A binder for this anti-sigma regulatory factor from Mycobacteriales faces a mostly helical site where hydrophobic side chains lie among acidic and basic ones. The chemical problem is to cover such a surface without taking water away from charged groups that then have no partner.

Target sequence: MLETRTGEDTLERIQQVLDETWAAHEIPDIARMHVELAVSEIASNIIEHSADGKPVRLRMEVALLPDAVRITFTDDGHAAPVDLSTVAMPDDTAERGRGLAIAHRVLDEISYRRDADGNHWTLVRRLST

The starting design, a 63-residue minibinder: PPHATKEELEAAYIAAYEEAEELRDEAGGNSPEVHEFFFESKRRIFDLYSRALAEAERRERAQ

This is the structural model for those sequences.
Amino acid sequence: MLETRTGEDTLERIQQVLDETWAAHEIPDIARMHVELAVSEIASNIIEHSADGKPVRLRMEVALLPDAVRITFTDDGHAAPVDLSTVAMPDDTAERGRGLAIAHRVLDEISYRRDADGNHWTLVRRLST
Amino acid sequence: PPHATKEELEAAYIAAYEEAEELRDEAGGNSPEVHEFFFESKRRIFDLYSRALAEAERRERAQ
Repeated sequence: MLETRTGEDTLERIQQVLDETWAAHEIPDIARMHVELAVSEIASNIIEHSADGKPVRLRMEVALLPDAVRITFTDDGHAAPVDLSTVAMPDDTAERGRGLAIAHRVLDEISYRRDADGNHWTLVRRLST
Repeated sequence: PPHATKEELEAAYIAAYEEAEELRDEAGGNSPEVHEFFFESKRRIFDLYSRALAEAERRERAQ
């Protein structure tokens, strides 16, 4: 689990949490690569766009389920202008949409919800063998 | 098994690269911003593949 204010070292700290997770609980190499790519795209999206580049409070949780990896992000930035309920490209005019599209292609599920506590992202990759 | 062979890693790299190319084509246009974004995405995909390949090679040498 990571909880921090975003800054230049945020992606590095995220990778450290992932590396610690993989060291404790080995998963298939391809799934790991897909999760790392998707996490990088979503985290970069949050850091760059959730408050117009200003620091936000970011929480990341990693859950290893019997047949999947689930990552959750929570941030207190602005609402994302994206509709993930469709499988279509979120928005062809927004810089945020291109990274979300890449993450969507390598994940089994991606969802976004906003409530009183902020933005909530859920990323799921199945662990097929 | 949790460890991919070198061939499986190469196939995963090619597949991810092709997905990035498809997304670029779907985005349309030839703006420098679109090209730069997908160039960086492909570079990231290559970096992930390179790390996985190095790990696979180290496992082989340890045998």

All structures and binding effects described here are computed, and only experiments could confirm them.

## Trial 1

What happens when F37L and R44M are made together in the binder's second helix?

Prediction: The pair is predicted to be deleterious, so the start remains the working design. The edits remove an aromatic ring and a positive charge, but neither design can be placed reliably on the target, and the loss cannot be traced to a contact or to either edit.

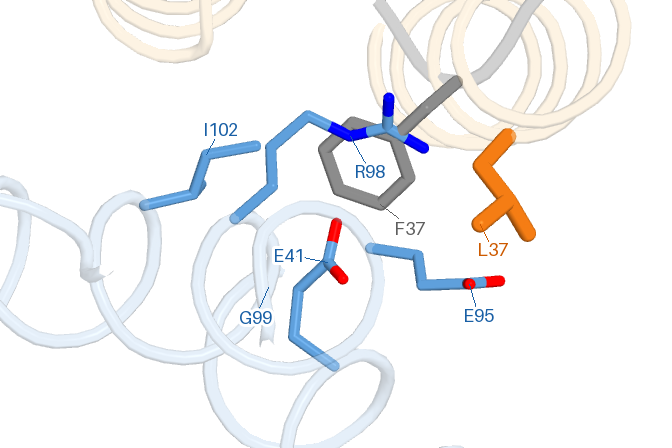
F37L with target Glu41, Arg98 and Ile102, showing the old side chain in gray, the new one in orange and the target's residues in blue. Throughout, dashed lines are the polar contacts of just the one model drawn; the text counts only contacts that most of the models share.

## Trial 2

How does H3Y, in the binder's N-terminal loop, affect binding?

Prediction: The modelled interaction gets weaker, and histidine stays. Tyrosine brings a larger ring, but with the binder's position uncertain before and after, no contact explains the result.

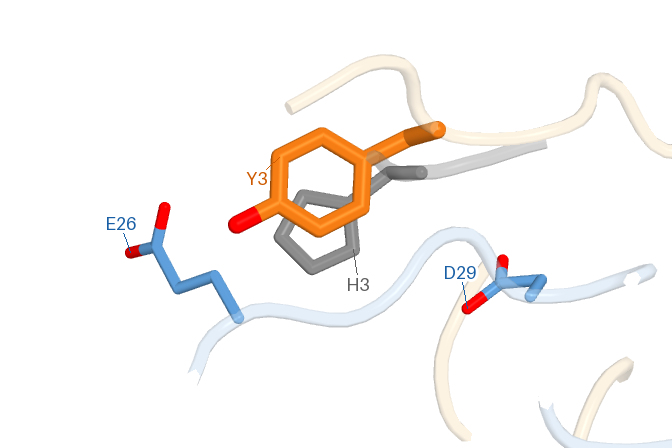
H3Y with target Glu26 and Asp29.

## Trial 3

What follows from combining H3R in that loop with F38Y in the second helix?

Prediction: The combination is predicted to be neutral and is not kept. Binder Arg3 forms salt bridges with target Glu26 and Asp29, while binder Tyr38 rests against target Arg98. These pairings are chemically sensible, yet they bring no net gain over a working design whose own contacts are uncertain.

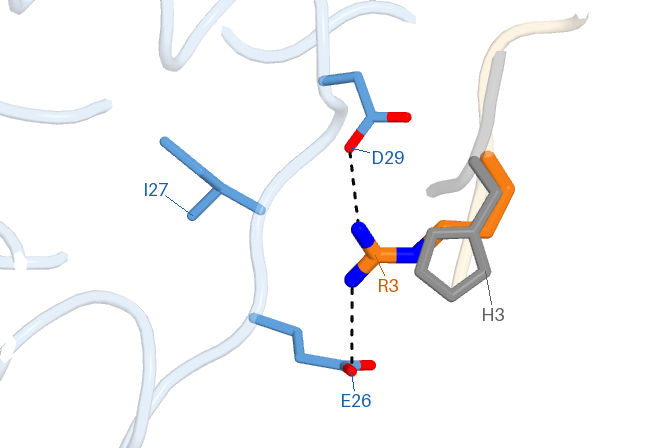
H3R with target Glu26, Ile27 and Asp29.

## Trial 4

E26Q replaces an acid with an amide in the binder's first helix. What is the effect?

Prediction: Modelled binding stays about the same, and the edit is set aside. Neither version has a well-defined placement from which to read contacts.

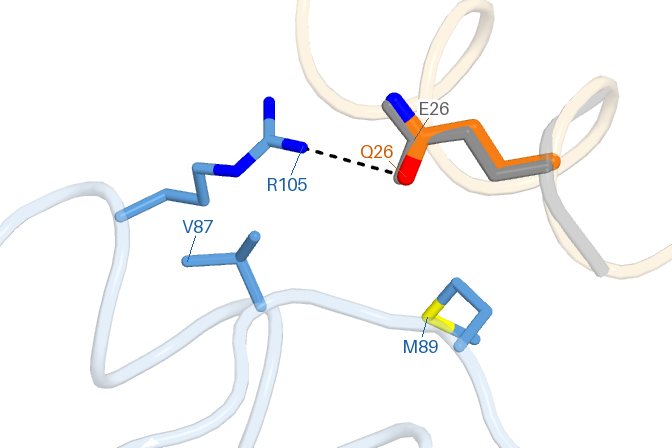
E26Q with target Val87, Met89 and Arg105.

## Trial 5

How does the design respond to L48A, which shortens a side chain in the second helix?

Prediction: The modelled interaction gets much stronger, and L48A enters the working design. The binder, previously without a reliable placement, now sits with Ala48 against target Leu37. A plausible inference is that leucine is too bulky here, whereas a methyl group lets the helix approach the target while still offering nonpolar contact.

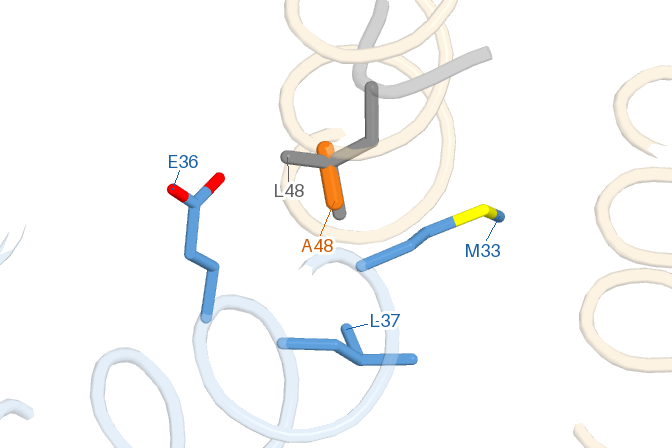
L48A with target Met33, Glu36 and Leu37.

## Trial 6

What do A16T in the first helix and I45L in the second do together?

Prediction: This variant is predicted to bind better, and both edits are carried forward. Binder Ala16 has no consistent partner, but threonine hydrogen-bonds to target His34. Binder Ile45 touches target Leu37, and leucine, which branches farther from the backbone, reaches target Met33 as well.

Elsewhere, binder Phe38 meets target Ile102, and target Glu41 gains a hydrogen bond from binder Ser41 and a salt bridge from binder Arg44. Arg44 gives up its packing against target Ser40 and Glu41, and binder Ala12 leaves target Met33. Better polar pairing and nonpolar fit may both contribute, and neither edit can be credited alone.

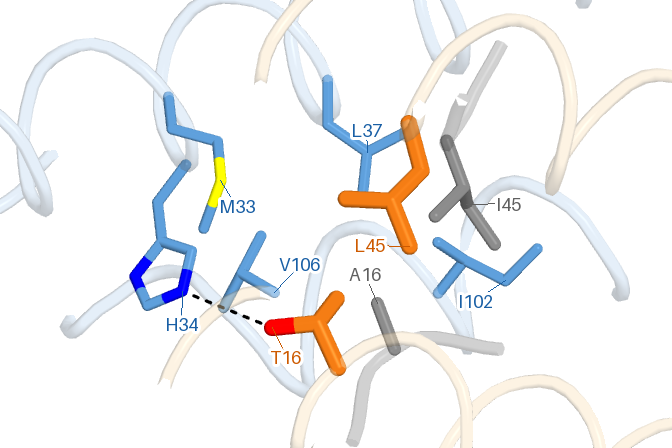
I45L and A16T with target Met33, His34 and Leu37.

## Trial 7

What is the result of making T16S and A27R, both in the first helix?

Prediction: The variant is predicted to bind far worse and is dropped. Binder Ser16 loses threonine's hydrogen bond and only grazes target His34 and Val106. Binder Ala27 brushes target Arg98, while arginine instead brushes target Ala88 and Gly97. Binder Arg44 regains contact with target Ser40, but binder Arg59 comes near the like charge of target Arg32. Threonine's methyl group may help orient its hydroxyl, although the added arginine could equally be responsible.

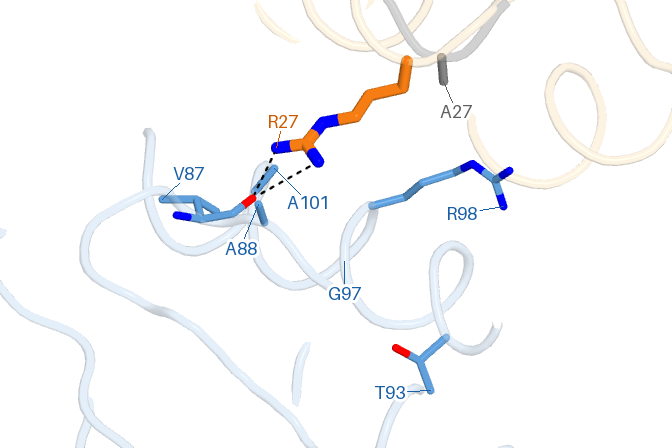
A27R with target Ala88, Gly97 and Arg98.

## Trial 8

Y13V exchanges a ring for a small branched side chain in the first helix. How does it fare?

Prediction: The edit is predicted to be strongly deleterious, so tyrosine stays. Binder Tyr13 lies against target Met33, and with valine the binder has no dependable placement. Aromatic rings pair well with methionine's polarizable sulfur, and valine is probably too short to substitute.

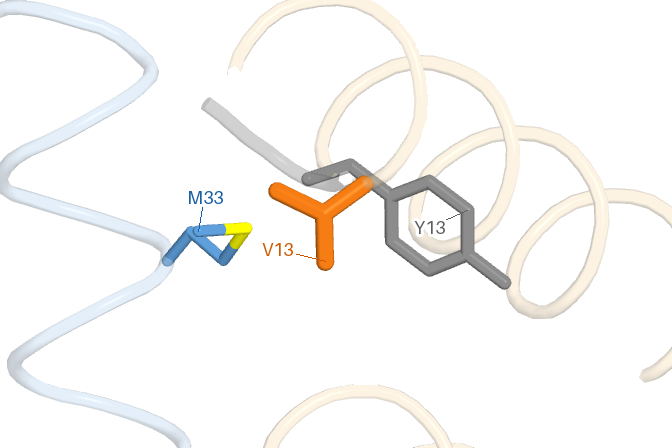
Y13V with target Met33.

## Trial 9

What does E8I, early in the first helix, do to the interaction?

Prediction: The modelled interaction gets much weaker, and the edit is discarded. Binder Glu8 only skims target Ile30. Isoleucine might seem a natural match for that neighbour, but it finds no lasting contact and the binder docks differently. The slight original contact does not explain so large a loss.

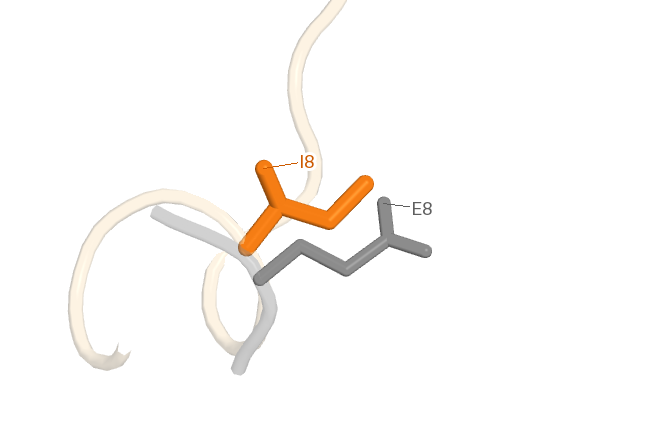
E8I with the two binders superimposed and no target residue near enough to draw.

## Trial 10

How do E26N and A27N, late in the first helix, change binding?

Prediction: Together they make predicted binding far worse, and neither is kept. Binder Glu26 and Ala27 lightly touch target Arg105 and Arg98, respectively. Neither asparagine holds a target contact, and the binder shifts position. Asparagine favors helices less than either original residue, so a disturbed helix end is one possible cause.

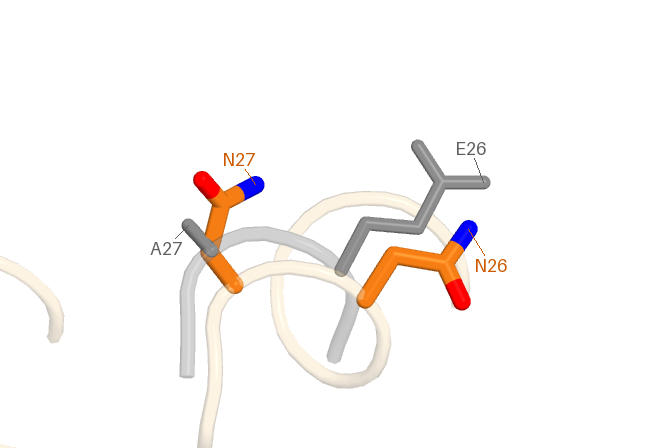
E26N and A27N with the two binders superimposed and no target residue near enough to draw.

## Trial 11

What comes of Y49L in the second helix?

Prediction: The binder is predicted to bind much worse, so Tyr49 is retained. Its ring lies against target Met33, and the leucine variant cannot be placed with confidence. As at binder position 13, hydrophobicity alone seems insufficient, which suggests that this methionine is best covered by broad aromatic side chains.

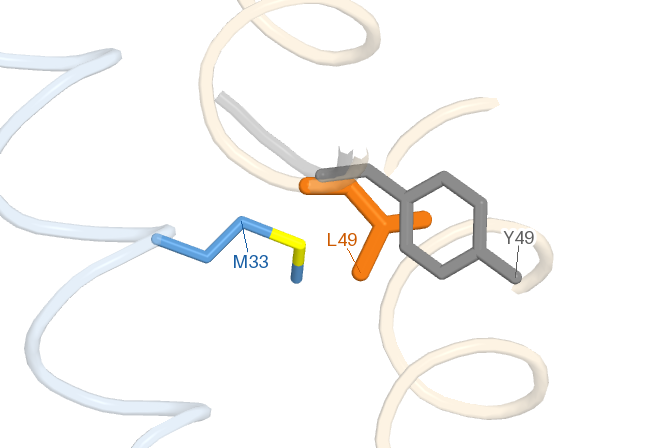
Y49L with target Met33, shown with the two binders superimposed.

## Trial 12

A20I enlarges a side chain in the first helix. What follows?

Prediction: The edit is predicted to be beneficial and joins the working design. Binder Ala20 makes no regular contact, whereas isoleucine reaches target Ile102, probably burying more hydrophobic surface. Farther away, binder His3 gains contact with target Pro28 and Asp29, including a hydrogen bond to the latter's backbone, while binder Phe37 loses touch with target Gly99.

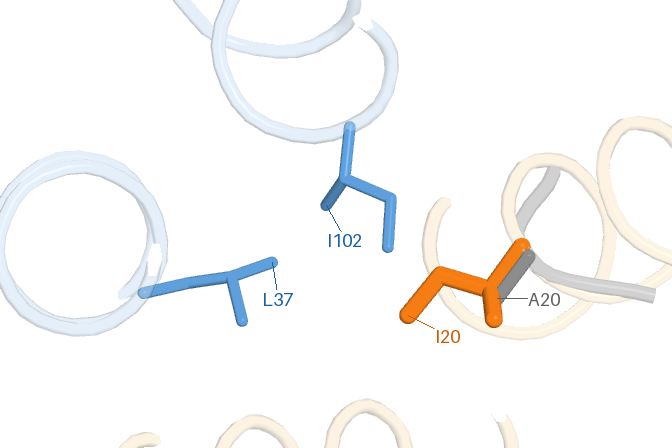
A20I with target Leu37 and Ile102.

## Trial 13

What happens when F37D puts an acid in the second helix?

Prediction: The modelled interaction gets weaker, and phenylalanine stays. Binder Phe37 contacts target Arg98 and Ile102. Aspartate keeps the arginine contact and adds a salt bridge to it, but loses the isoleucine, suggesting that the charge pair does not repay the lost nonpolar cover. The binder's loop also rearranges: His3 leaves target Pro28 and Asp29, Pro2 meets target Glu26, and the backbones of Pro2 and Ala4 hydrogen-bond to target Asp29.

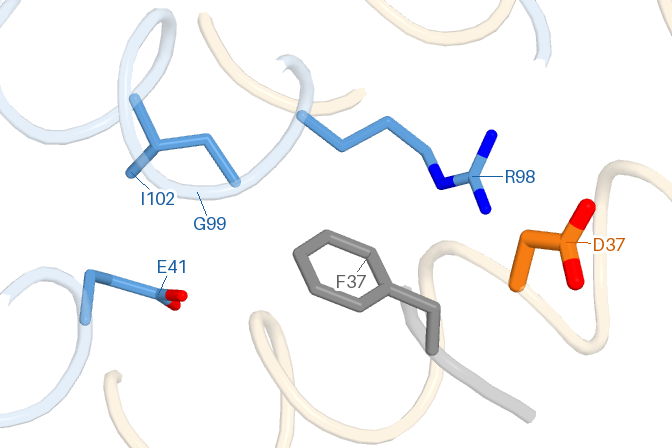
F37D with target Arg98, Gly99 and Ile102.

## Trial 14

How does shortening an acid in the second helix with E33D affect the design?

Prediction: The edit is predicted to be neutral and is not adopted. Binder Glu33 hardly reaches target Arg98. Aspartate forms a salt bridge with it but also sits near target Glu95, so attraction and repulsion may cancel.

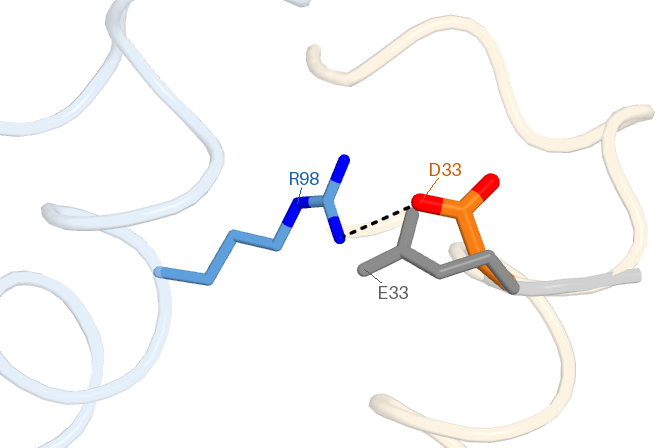
E33D with target Arg98.

## Trial 15

What is the effect of S41R, midway along the second helix?

Prediction: Computed binding is essentially unchanged, and serine remains. The hydrogen bond from binder Ser41 to target Glu41 becomes a salt bridge, with arginine lying against both Glu41 and target Ile102. However, binder Phe37 and Phe38 lose Ile102, binder Arg44 trades its Glu41 salt bridge for hydrogen bonds to target Ser40, and binder Arg59 nears target Arg32. The new arginine seems mainly to take over partners that its neighbours already serve.

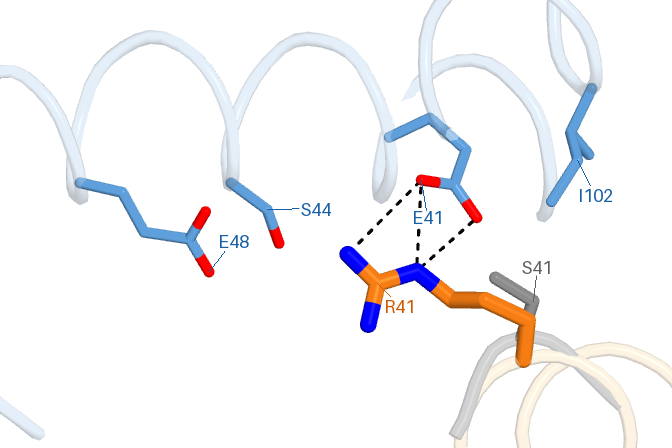
S41R with target Glu41, Ser44 and Ile102.

## Trial 16

F37N puts a neutral amide in the second helix. How does it compare with the working design?

Prediction: It is predicted to bind worse and is not kept. Binder Asn37 still touches target Arg98 but lacks phenylalanine's contact with target Ile102. Binder His3 again leaves target Pro28 and Asp29, while the backbone of binder Ala4 bonds to Asp29 and binder Arg44 meets target Ser40. The similar result with aspartate points to loss of the large ring, more than charge, as the likely cause.

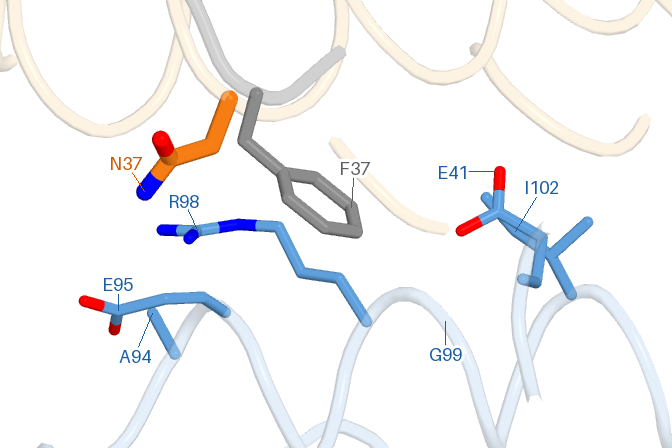
F37N with target Arg98, Gly99 and Ile102.

## Trial 17

What does removing a charge from the first helix with E19Q do?

Prediction: The modelled interaction holds about level, and glutamate is retained. Binder Glu19 lies against target Arg105 and forms a salt bridge with it, whereas glutamine makes only glancing contact. That bridge may be dispensable because, in the working design, binder Glu22 and Glu26 pair with the same arginine.

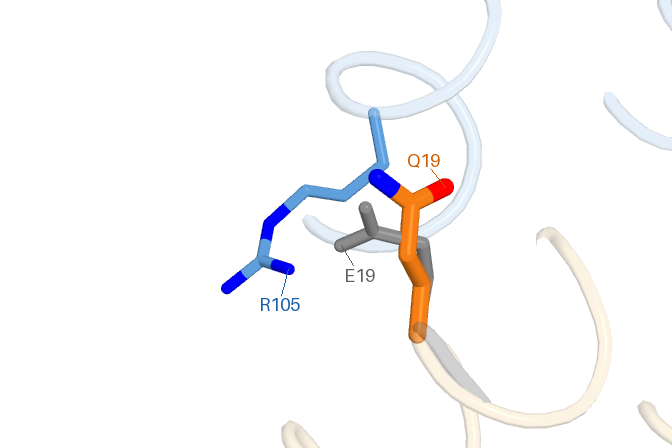
E19Q with target Arg105.

## What this target wants

The best design overall is the one from trial 12, carrying A16T, A20I, I45L and L48A. It is predicted to bind far better than the start, with a confidently modelled interface.

Final sequence: PPHATKEELEAAYIATYEEIEELRDEAGGNSPEVHEFFFESKRRLFDAYSRALAEAERRERAQ

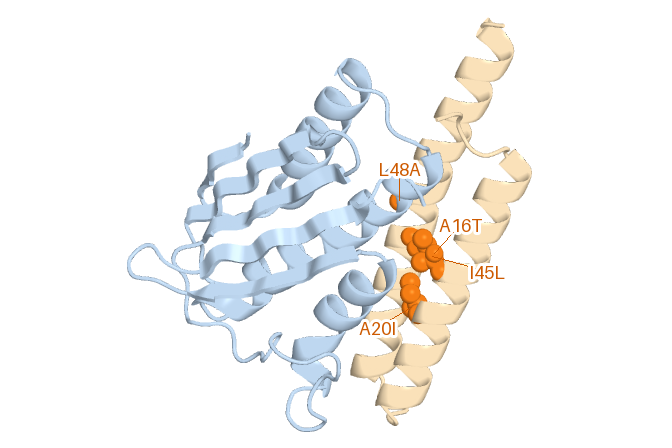
The whole final complex, with the target in pale blue, the binder in pale orange and the side chains that differ from the start as orange spheres.

The predictions favor a binder that covers two hydrophobic patches with side chains of well-matched size. Around target Met33 and Leu37, they favor aromatic rings at binder positions 13 and 49 and a small residue at 48. Binder Leu45 on this patch and Thr16, which hydrogen-bonds to target His34, are supported as a pair. Around target Ile102 and Arg98, they favor a larger aliphatic residue at binder position 20 and an aromatic one at 37, with binder Leu23 and Phe38 completing the cover.

Polar contacts border these patches: binder Ser41 and Arg44 engage target Glu41, the first helix's glutamates meet target Arg105, and binder His3 lies along the target's acidic loop. Variants that add salt bridges while displacing existing contacts or approaching a like charge show no predicted gain. The predictions argue against leucine's bulk at binder position 48, aliphatic replacements for the two tyrosines, and small polar residues at 37. They also disfavor isoleucine at position 8 and the paired edits that replace binder Ala27, although the reasons there are less clear.